# Nanobody replacements against Golgi phosphoprotein 3 GPP34

The target was Golgi phosphoprotein 3 GPP34 from Propionibacteriaceae, or possibly one domain of it.

Target sequence: MGLGHRLELDQGDPCCWRTDGPDKRNRWACRFQEAAPAGANLAPVSLYPVLVAEKLLLLLTDTETGRVRGQFADRALAGALLMDLSFRGRIRVTEKGERSHRPNRVVVVNDAPTDDAVLDAALARLAGTERRMQSAVGRLAGQVRTPLRERLIAAGAAGDRAAKQDLLTTLRQVLLDGVRPDTDTAALIGALAALGRLPGILGERLSREQKRAVRQRASELRQQNWAADAAYRSIVATNAIIAGGA

Starting nanobody (VHH, 124 residues): QVQLVESGGGLVQAGGSLRLSCAASRRSFFNYDFAWFRQAPGKEREFVAKIVVHPDDITYGDSVKGRFTISRDNAEYLVYLQMDSLKPEDTAVYYCAAALVGNSYLREEDYDYWGQGTQVTVSS

Structure prediction before any mutation:
Amino acid sequence: MGLGHRLELDQGDPCCWRTDGPDKRNRWACRFQEAAPAGANLAPVSLYPVLVAEKLLLLLTDTETGRVRGQFADRALAGALLMDLSFRGRIRVTEKGERSHRPNRVVVVNDAPTDDAVLDAALARLAGTERRMQSAVGRLAGQVRTPLRERLIAAGAAGDRAAKQDLLTTLRQVLLDGVRPDTDTAALIGALAALGRLPGILGERLSREQKRAVRQRASELRQQNWAADAAYRSIVATNAIIAGGA
Amino acid sequence: QVQLVESGGGLVQAGGSLRLSCAASRRSFFNYDFAWFRQAPGKEREFVAKIVVHPDDITYGDSVKGRFTISRDNAEYLVYLQMDSLKPEDTAVYYCAAALVGNSYLREEDYDYWGQGTQVTVSS
């Protein structure tokens, strides 16, 4: 049987075709597949965000208006972007005892192009500096929302209820059913916890005990992720300044 | 600072398979590139395989190419060494090692953190 009929002709488009399994080419830029196997019709390809920052922004975006909800969303998005860079080996946190660095600093260790303009811009913003983790969040927060939002608007993903529902289903499985999260989901939960958006964003009627359990698990995942924790601490520090300066 | 714990070693017949696991600390897992080394009795430590976080660069020692596969499970904070078509010459203590990400030219001396090792014995 010709598994390759739909695939051999379309192999040059890595993010636009899925016919035989999990989509290993989830690229935000692929909204529709215009595959043309003989006799095949055009089928929409589910567009999945690739970056934790994109997933977070989608969850925070009102699907009707396209508006991003929430105070301090930019700091959580910056934390998510640091996660995306860390998972790709582009940045790391320095350790005690390193000869060339002070400890607990974010450093760029690979600034070669990433094929993602948002990631490349973030690397450029961090290059040549050794910032404390919280300061790195602040460095990125001022410039993170606009390019991510433009990417969502251009792709139509801000109104994409199916992708948002898939994310919410995954979050419910981890937070309510005890399913062990993958790397991106754990990171995403940590960023949402930093914002204080759990359990509310789940859209479920939950008992008091369920709400407590969700908050506890989300806090654990936040504490396990240095960038989520840095985002949280940046938000707390900003709140203290606003309250004190009033 | 990462702590590494290997498991999955044991006795296996020639031609058999084993999978070794290396458990690493959760919080710092993404700060490191990982490798497997081995040391047979009376021999110097030998490079087996390495996996670099980005650009997903995997390298094998010549004696194990095509038979061994290194991988990492980022969700479980584990590094695996799948060993197939095992030979008596593969008998050794296998070590998981870690180096901070960012060094493109990793050599054995660049790995600062090492596990205790797990014994693999391949009988004929």
């Amino acid at each position: 049987m010709g598994l390759g009929h739909r695939l051999e002709l379309d192999q040059g488009d890595p993010c636009c075709w899925r016919t035989d399994g999990p989509d290993k080419r989830n690229r935000w830029a692929c909204r529709f597949q215009e595959a043309a196997p003989a006799g095949a019709n055009l089928a929409p390809v589910s567009l999945y965000p690739v970056l934790v920052a994109e997933k977070l922004l989608l969850l925070l975006t009102d699907t009707e208006t396209g508006r991003v909800r929430g105070q301090f969303a930019d700091r959580a998005l910056a934390g998510a972007l640091l996660m995306d860079l860390s998972f790709r080996g582009r940045i790391r946190v320095t350790e005690k005892g390193e000869r060339s660095h002070r400890p607990n600093r974010v450093v760029v260790v690979n600034d070669a192009p990433t094929d993602d303009a948002v990631l490349d811009a973030a690397l450029a913003r961090l290059a040549g500096t050794e910032r404390r983790m919280q300061s790195a969040v602040g460095r990125l927060a001022g410039q993170v929302r606009t390019p991510l939002r433009e990417r969502l608007i251009a792709a139509g993903a801000a109104g994409d209820r199916a992708a948002k529902q898939d994310l919410l289903t995954t979050l419910r499985q981890v937070l309510l059913d005890g399913v062990r999260p993958d790397t991106d989901t754990a990171a995403l939960i940590g960023a949402l916890a930093a914002l204080g958006r759990l359990p509310g964003i789940l859209g479920e009627r939950l008992s008091r005990e369920q709400k407590r359990a969700v908050r506890q698990r989300a806090s654990e995942l936040r504490q396990q992720n240095w960038a989520a924790d840095a985002a949280y601490r940046s938000i707390v520090a900003t709140n203290a300044i606003i309250a004190g300066g009033a | 600072q990462v702590q590494l714990v290997e498991s999955g070693g044991g006795l296996v017949q020639a031609g058999g398979s084993l999978r070794l696991s290396c458990a690493a600390s959760r919080r710092s897992f993404f700060n490191y590139d990982f490798a497997w080394f081995r040391q047979a009795p009376g021999k110097e430590r030998e490079f087996v395989a390495k996996i670099v976080v980005h650009p997903d660069d995997i390298t094998y020692g010549d004696s194990v190419k095509g038979r061994f596969t290194i991988s990492r499970d980022n969700a479980e904070y584990l590094v695996y060494l799948q060993m197939d078509s095992l030979k008596p010459e593969d008998t050794a203590v296998y070590y998981c090692a870690a180096a901070l990400v960012g060094n493109s030219y990793l050599r054995e001396e660049d790995y600062d953190y090492w596990g205790q090792g797990t014994q693999v014995t391949v009988s004929s």

The site on the target combined helical residues (including F87, R88, T183, Q223, Q224 and W226), a strand (I91 to V93) and loops (including G89, E95, E98 and R180). Numbering is sequential along each chain and follows no antibody scheme. Nothing was assayed; all structures and binding effects were a model's predictions.

Each trial modified the working design, meaning the best design up to that point.

## Trial 1: D57S

Once D57S was introduced, the predicted interaction weakened greatly. Neither aspartate nor serine at this CDR2 position made steady contact with the target. The pose shifted, suggesting an indirect effect that the contacts did not explain. The starting design was kept.

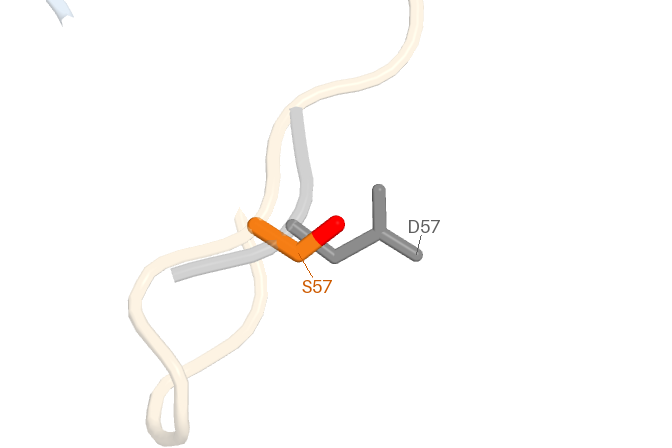
D57S, with the old binder laid onto the new pose and no target residue near enough to draw; close-ups show old side chains gray, new ones orange and target residues blue. Here and below, any dashes link polar atoms that lie close in one sampled model; a bond that most other predictions lack is treated as absent in the text.

## Trial 2: H54A

Binding-wise, the H54A variant was predicted to be improved. The CDR2 histidine had rested against target R88 and R90 and hydrogen-bonded to R90. Alanine only grazed R88, and binder N74 lost its packing against target T183. Fitting a bulky ring beside the arginines may have cost more than its contacts returned. H54A entered the working design.

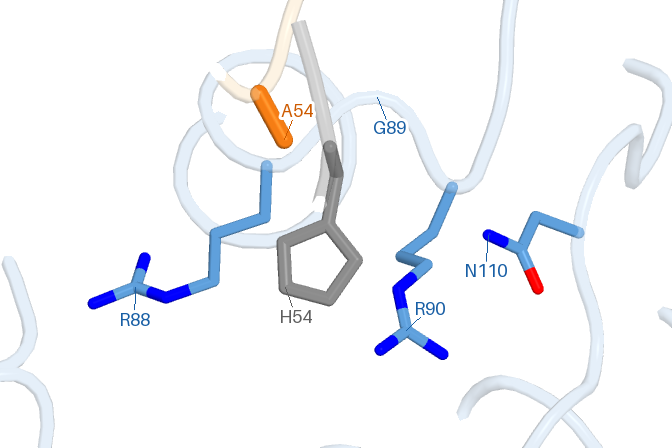
H54A beside target R88, G89, R90 and N110.

## Trial 3: V101Q

V101Q had essentially no effect on predicted binding. In CDR3, glutamine preserved valine's packing against target G89 and V109 and its backbone hydrogen bond to target R92, while adding a bond to the backbone of target I91. That bond perhaps only repaid the cost of taking an amide out of water. Valine stayed.

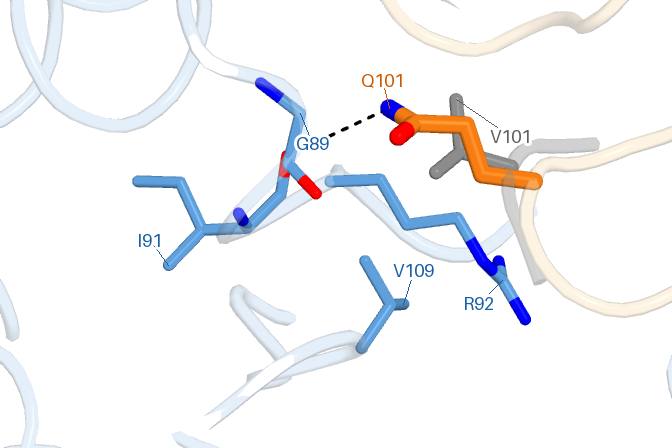
V101Q with target G89, I91, R92 and V109.

## Trial 4: F30V and A54I

The computed binding call for F30V with A54I was a large loss. In CDR1, F30 had lain against target F87 and T183, while A54 had brushed target R88. The variant could not be placed reliably. Removing the ring or crowding position 54 could have been responsible, and neither replacement was kept.

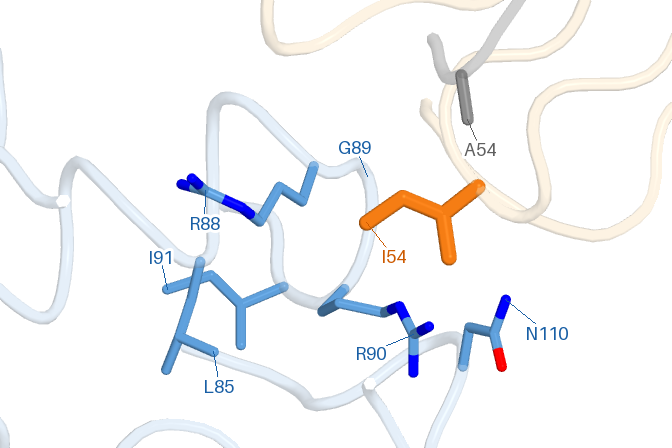
A54I, laid onto the earlier design's pose, near target R88, G89 and R90.

## Trial 5: R26I, R27L and F30Y

Once R26I, R27L and F30Y were introduced into CDR1, the modelled interaction weakened sharply. Binder R26 had lightly touched target Q224, and R27 had hydrogen-bonded to the backbone of target Q223 and leaned on W226. The replacements removed positive charge and added a hydroxyl to the ring beside target F87. No dependable pose emerged to distinguish these effects, and the set was discarded.

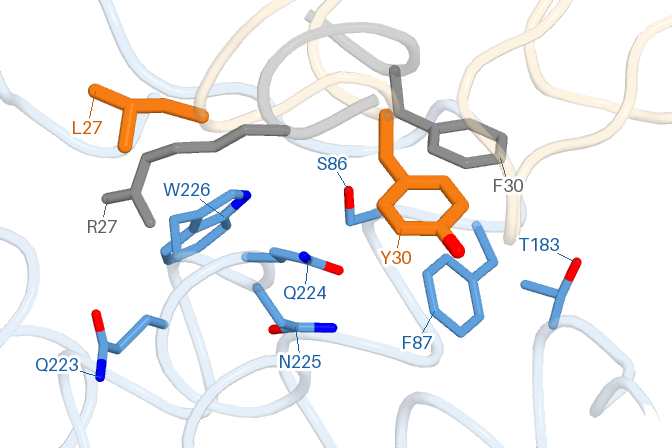
F30Y and R27L with target F87, T183, Q223 and W226.

## Trial 6: F30Y, V101T and Y113F

The variant with F30Y, V101T and Y113F was severely impaired in predicted binding. In CDR3, Y113F removed the hydroxyl that had bonded to target E95, while V101T made the side chain beside target G89 and V109 more polar. F30Y again altered the ring beside target F87. The new pose was too uncertain to interpret, and the working design stood.

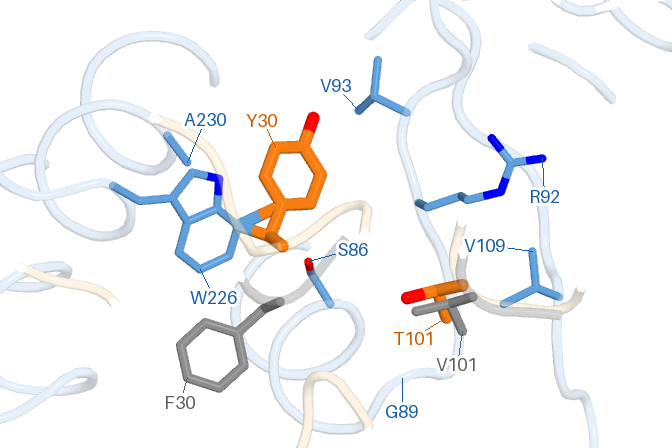
F30Y and V101T with target S86, G89, R92, V109 and W226.

## Trial 7: D56G

D56G improved predicted binding. Neither residue at this CDR2 position held a steady target contact, and a backbone hydrogen bond from binder N74 to target T183 disappeared, so the contacts did not explain the gain. Glycine's flexibility or the removal of charge may have suited the loop. D56G was carried forward with H54A.

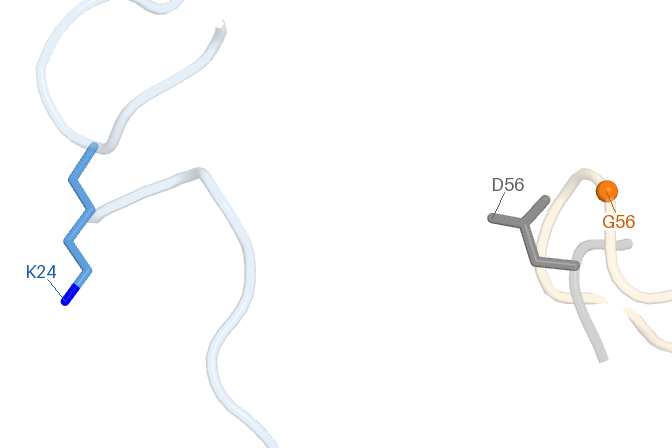
D56G with target K24.

## Trial 8: A54P

The binding call for A54P was a predicted loss. Alanine had brushed target R88; proline skimmed F87 and G89 as well, but binder R27 lost a salt bridge with target D229. Proline restricts the backbone and may have changed how the nanobody sat. Alanine was retained.

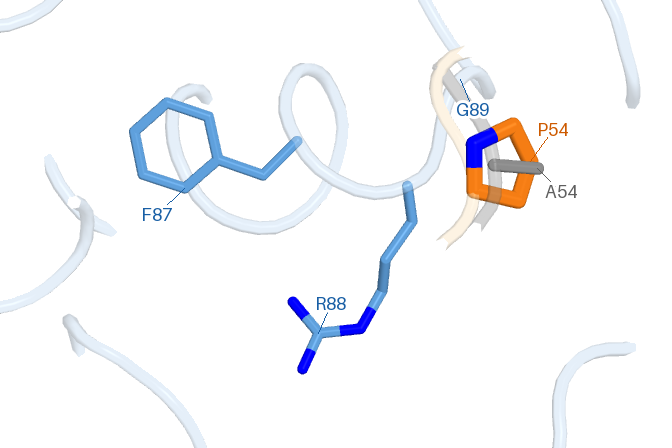
A54P beside target F87, R88 and G89.

## Trial 9: F30Y, V101P and Y113F

Once F30Y, V101P and Y113F were introduced, the computed interaction became far weaker. No trustworthy pose was found. This set resembled trial 6, with proline now replacing the valine beside target G89 and V109. The shared F30Y and Y113F were therefore suspects, although neither was tested alone. All three were dropped.

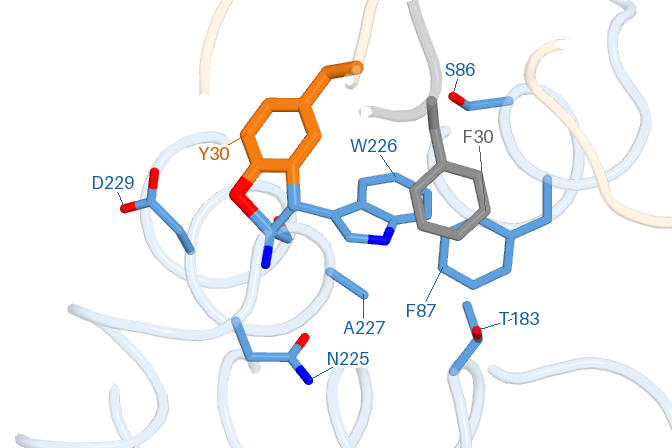
F30Y with target S86, F87, T183 and W226.

## Trial 10: N31Q, L100Y and Y105G

Binding-wise, the variant with N31Q, L100Y and Y105G was modelled as impaired. In CDR1, Q31 kept the hydrogen bond to the backbone of target V93 but stopped packing against that residue. In CDR3, Y100 retained leucine's contacts with target R92, E95 and E98 and added a hydrogen bond to E95; position 105 had no steady contact before or after.

Elsewhere, binder R27 lost its bridge to target D229, and binder Y32 its packing against E95. These losses may have outweighed the new bond. The set was not kept.

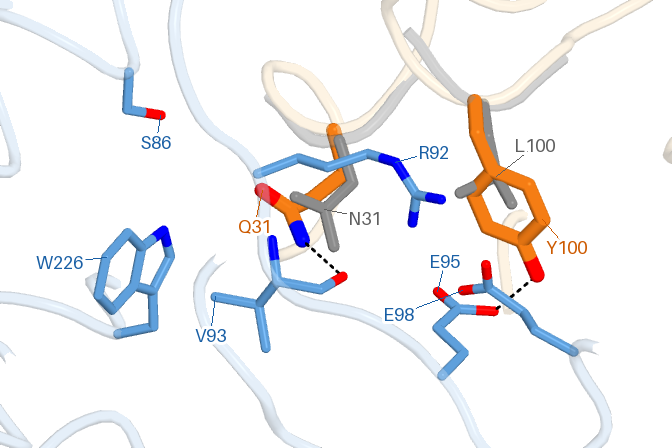
L100Y and N31Q with target R92, V93, E95 and E98.

## Trial 11: P55Q and Y113H

P55Q with Y113H greatly weakened predicted binding. In CDR2, P55 had grazed target F87, while Y113 had hydrogen-bonded to target E95. Neither new residue held a contact, and the backbone of binder Q1 also lost its bond to E95. Histidine's shorter reach or the loss of proline's rigidity may have mattered. The working design was unchanged.

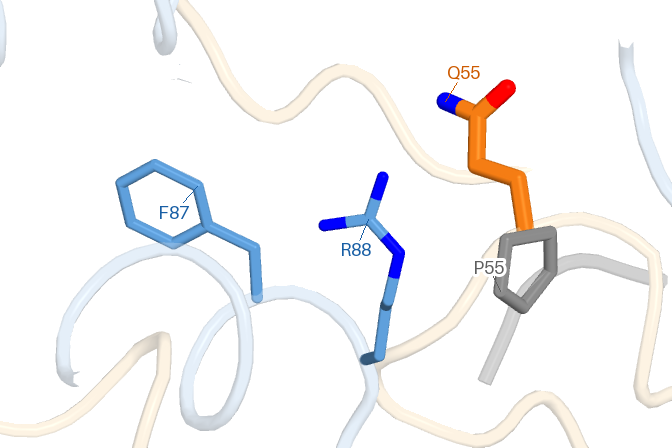
P55Q near target F87 and R88.

## Trial 12: D57S

The computed call for D57S this time was essentially no change. Again, neither residue steadily touched the target. The contrast with trial 1 suggested that its effect depended on the surrounding loop, which now carried H54A and D56G. Aspartate stayed.

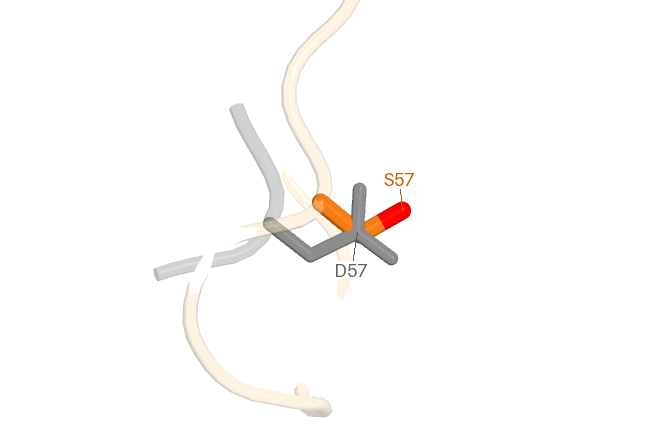
D57S, with no target residue close enough to draw.

## Trial 13: F30I

Once F30I was introduced, the predicted interaction weakened. Isoleucine still met target F87 but exchanged T183 for W226. Binder N74 gained a hydrogen bond to target T183 and V101 gained packing against target R92, while V53 lost contact with target G89. This isolated replacement suggested that a flat ring fitted better than a branched chain. F30 remained.

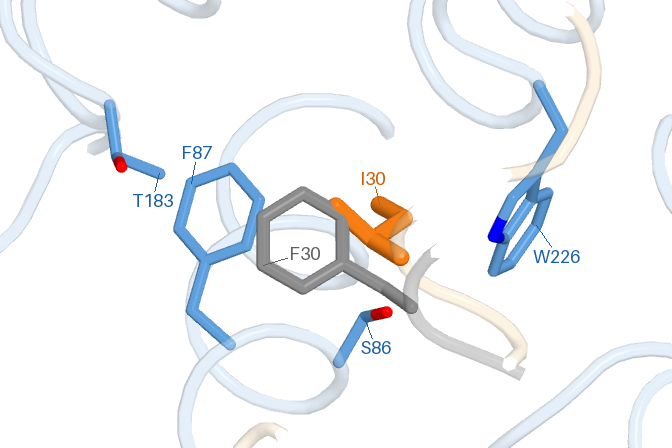
F30I among target S86, F87, T183 and W226.

## Trial 14: S28N, L100F and D112K

The variant with S28N, L100F and D112K showed improved predicted binding. Like leucine, F100 lay against target R92, E95 and E98. N28 in CDR1 and K112 in CDR3 lightly touched target E95 and E98, respectively, where their predecessors had no steady contact. Binder Y32 lost its packing against E95.

A broader ring and a switch to positive charge near the glutamates were plausible contributors, but neither was isolated. All three replacements joined the working design.

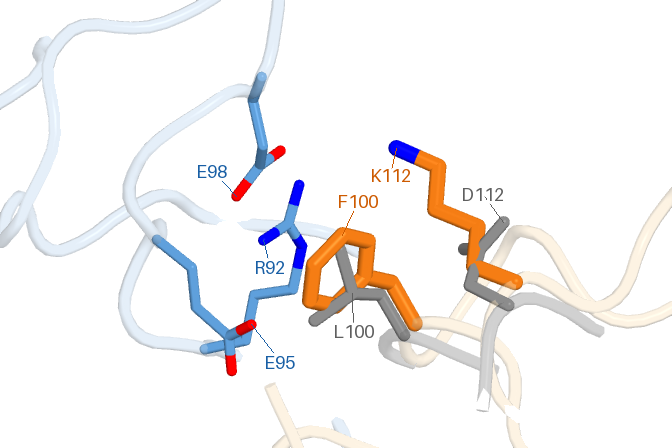
L100F and D112K with target R92, E95 and E98.

## Trial 15: R27W, F30R and V53Y

Together, R27W, F30R and V53Y weakened modelled binding drastically. Binder R27 had bonded to the backbone of target Q223, F30 had met target F87 and T183, and V53 in CDR2 had met target F87 and G89. Charge or extra bulk around F87 may have been disruptive, but no reliable pose was available to check. The set was rejected.

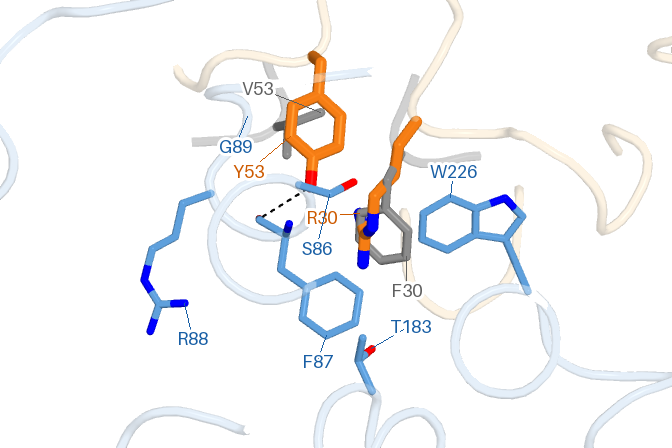
V53Y and F30R with target F87, R88, G89 and T183.

## Trial 16: R26K and V53L

The binding call for R26K with V53L was a predicted gain. Lysine preserved the packing against target Q224, and leucine kept target G89 while losing F87. Binder R27, A54 and V101 gained packing against target W226, R88 and R92, respectively. Meanwhile, binder N31 stopped packing against target V93, and V101 left target G89 and V109. These conservative replacements seemed to reseat the interface, and both were kept.

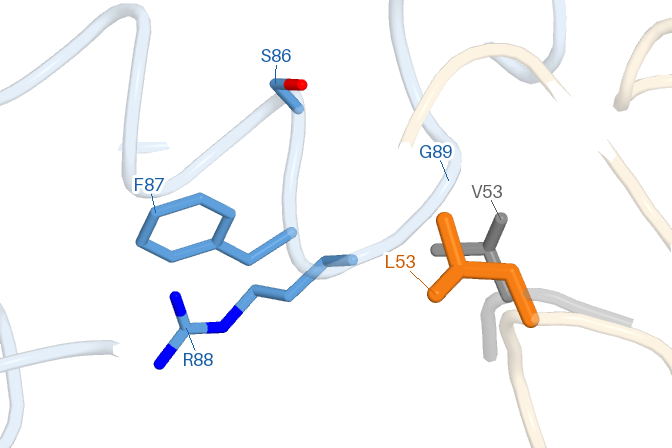
V53L beside target S86, F87, R88 and G89.

## The resulting design

The best design came from trial 16 and carried R26K, S28N, V53L, H54A, D56G, L100F and D112K. It was predicted to bind far better than the start, with a confidently modelled interface.

Final sequence: QVQLVESGGGLVQAGGSLRLSCAASKRNFFNYDFAWFRQAPGKEREFVAKIVLAPGDITYGDSVKGRFTISRDNAEYLVYLQMDSLKPEDTAVYYCAAAFVGNSYLREEDYKYWGQGTQVTVSS

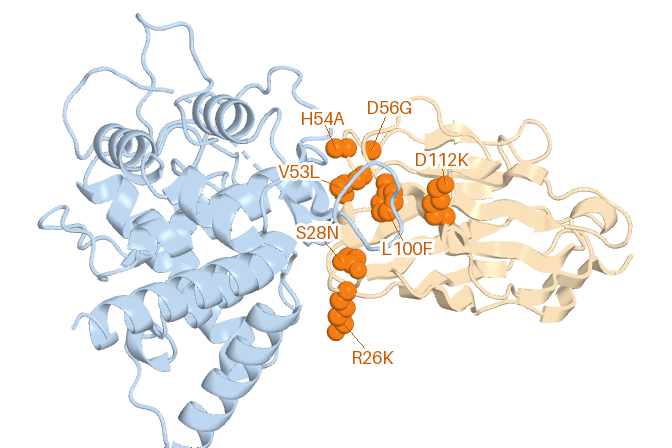
The whole final complex, with the target pale blue, the binder pale orange and side chains differing from the start as orange spheres.

## What this target wanted from a binder

In CDR1, the predictions favored phenylalanine at binder position 30, against target F87 and T183. Every variant lacking it fared worse, though only F30I was tested alone. They also favored designs keeping R27, whose long, positive side chain reached target Q223, W226 and D229, and N31, whose amide bonded to the backbone of target V93.

Around target E95, the favored design offered hydrogen-bond donors from N31, Y32, Y113 and the Q1 backbone, with nonpolar F100 and V101 against nearby target R92. Its framework contributed too: A75 met target D182 and T183, and acidic E76 paired with target R180.

In CDR2, the predictions favored an aliphatic residue at 53, a small alanine at 54 and glycine at 56. They argued against replacing F30 or putting proline at 54 and, less certainly because those trials combined replacements, against losing R27 or Y113.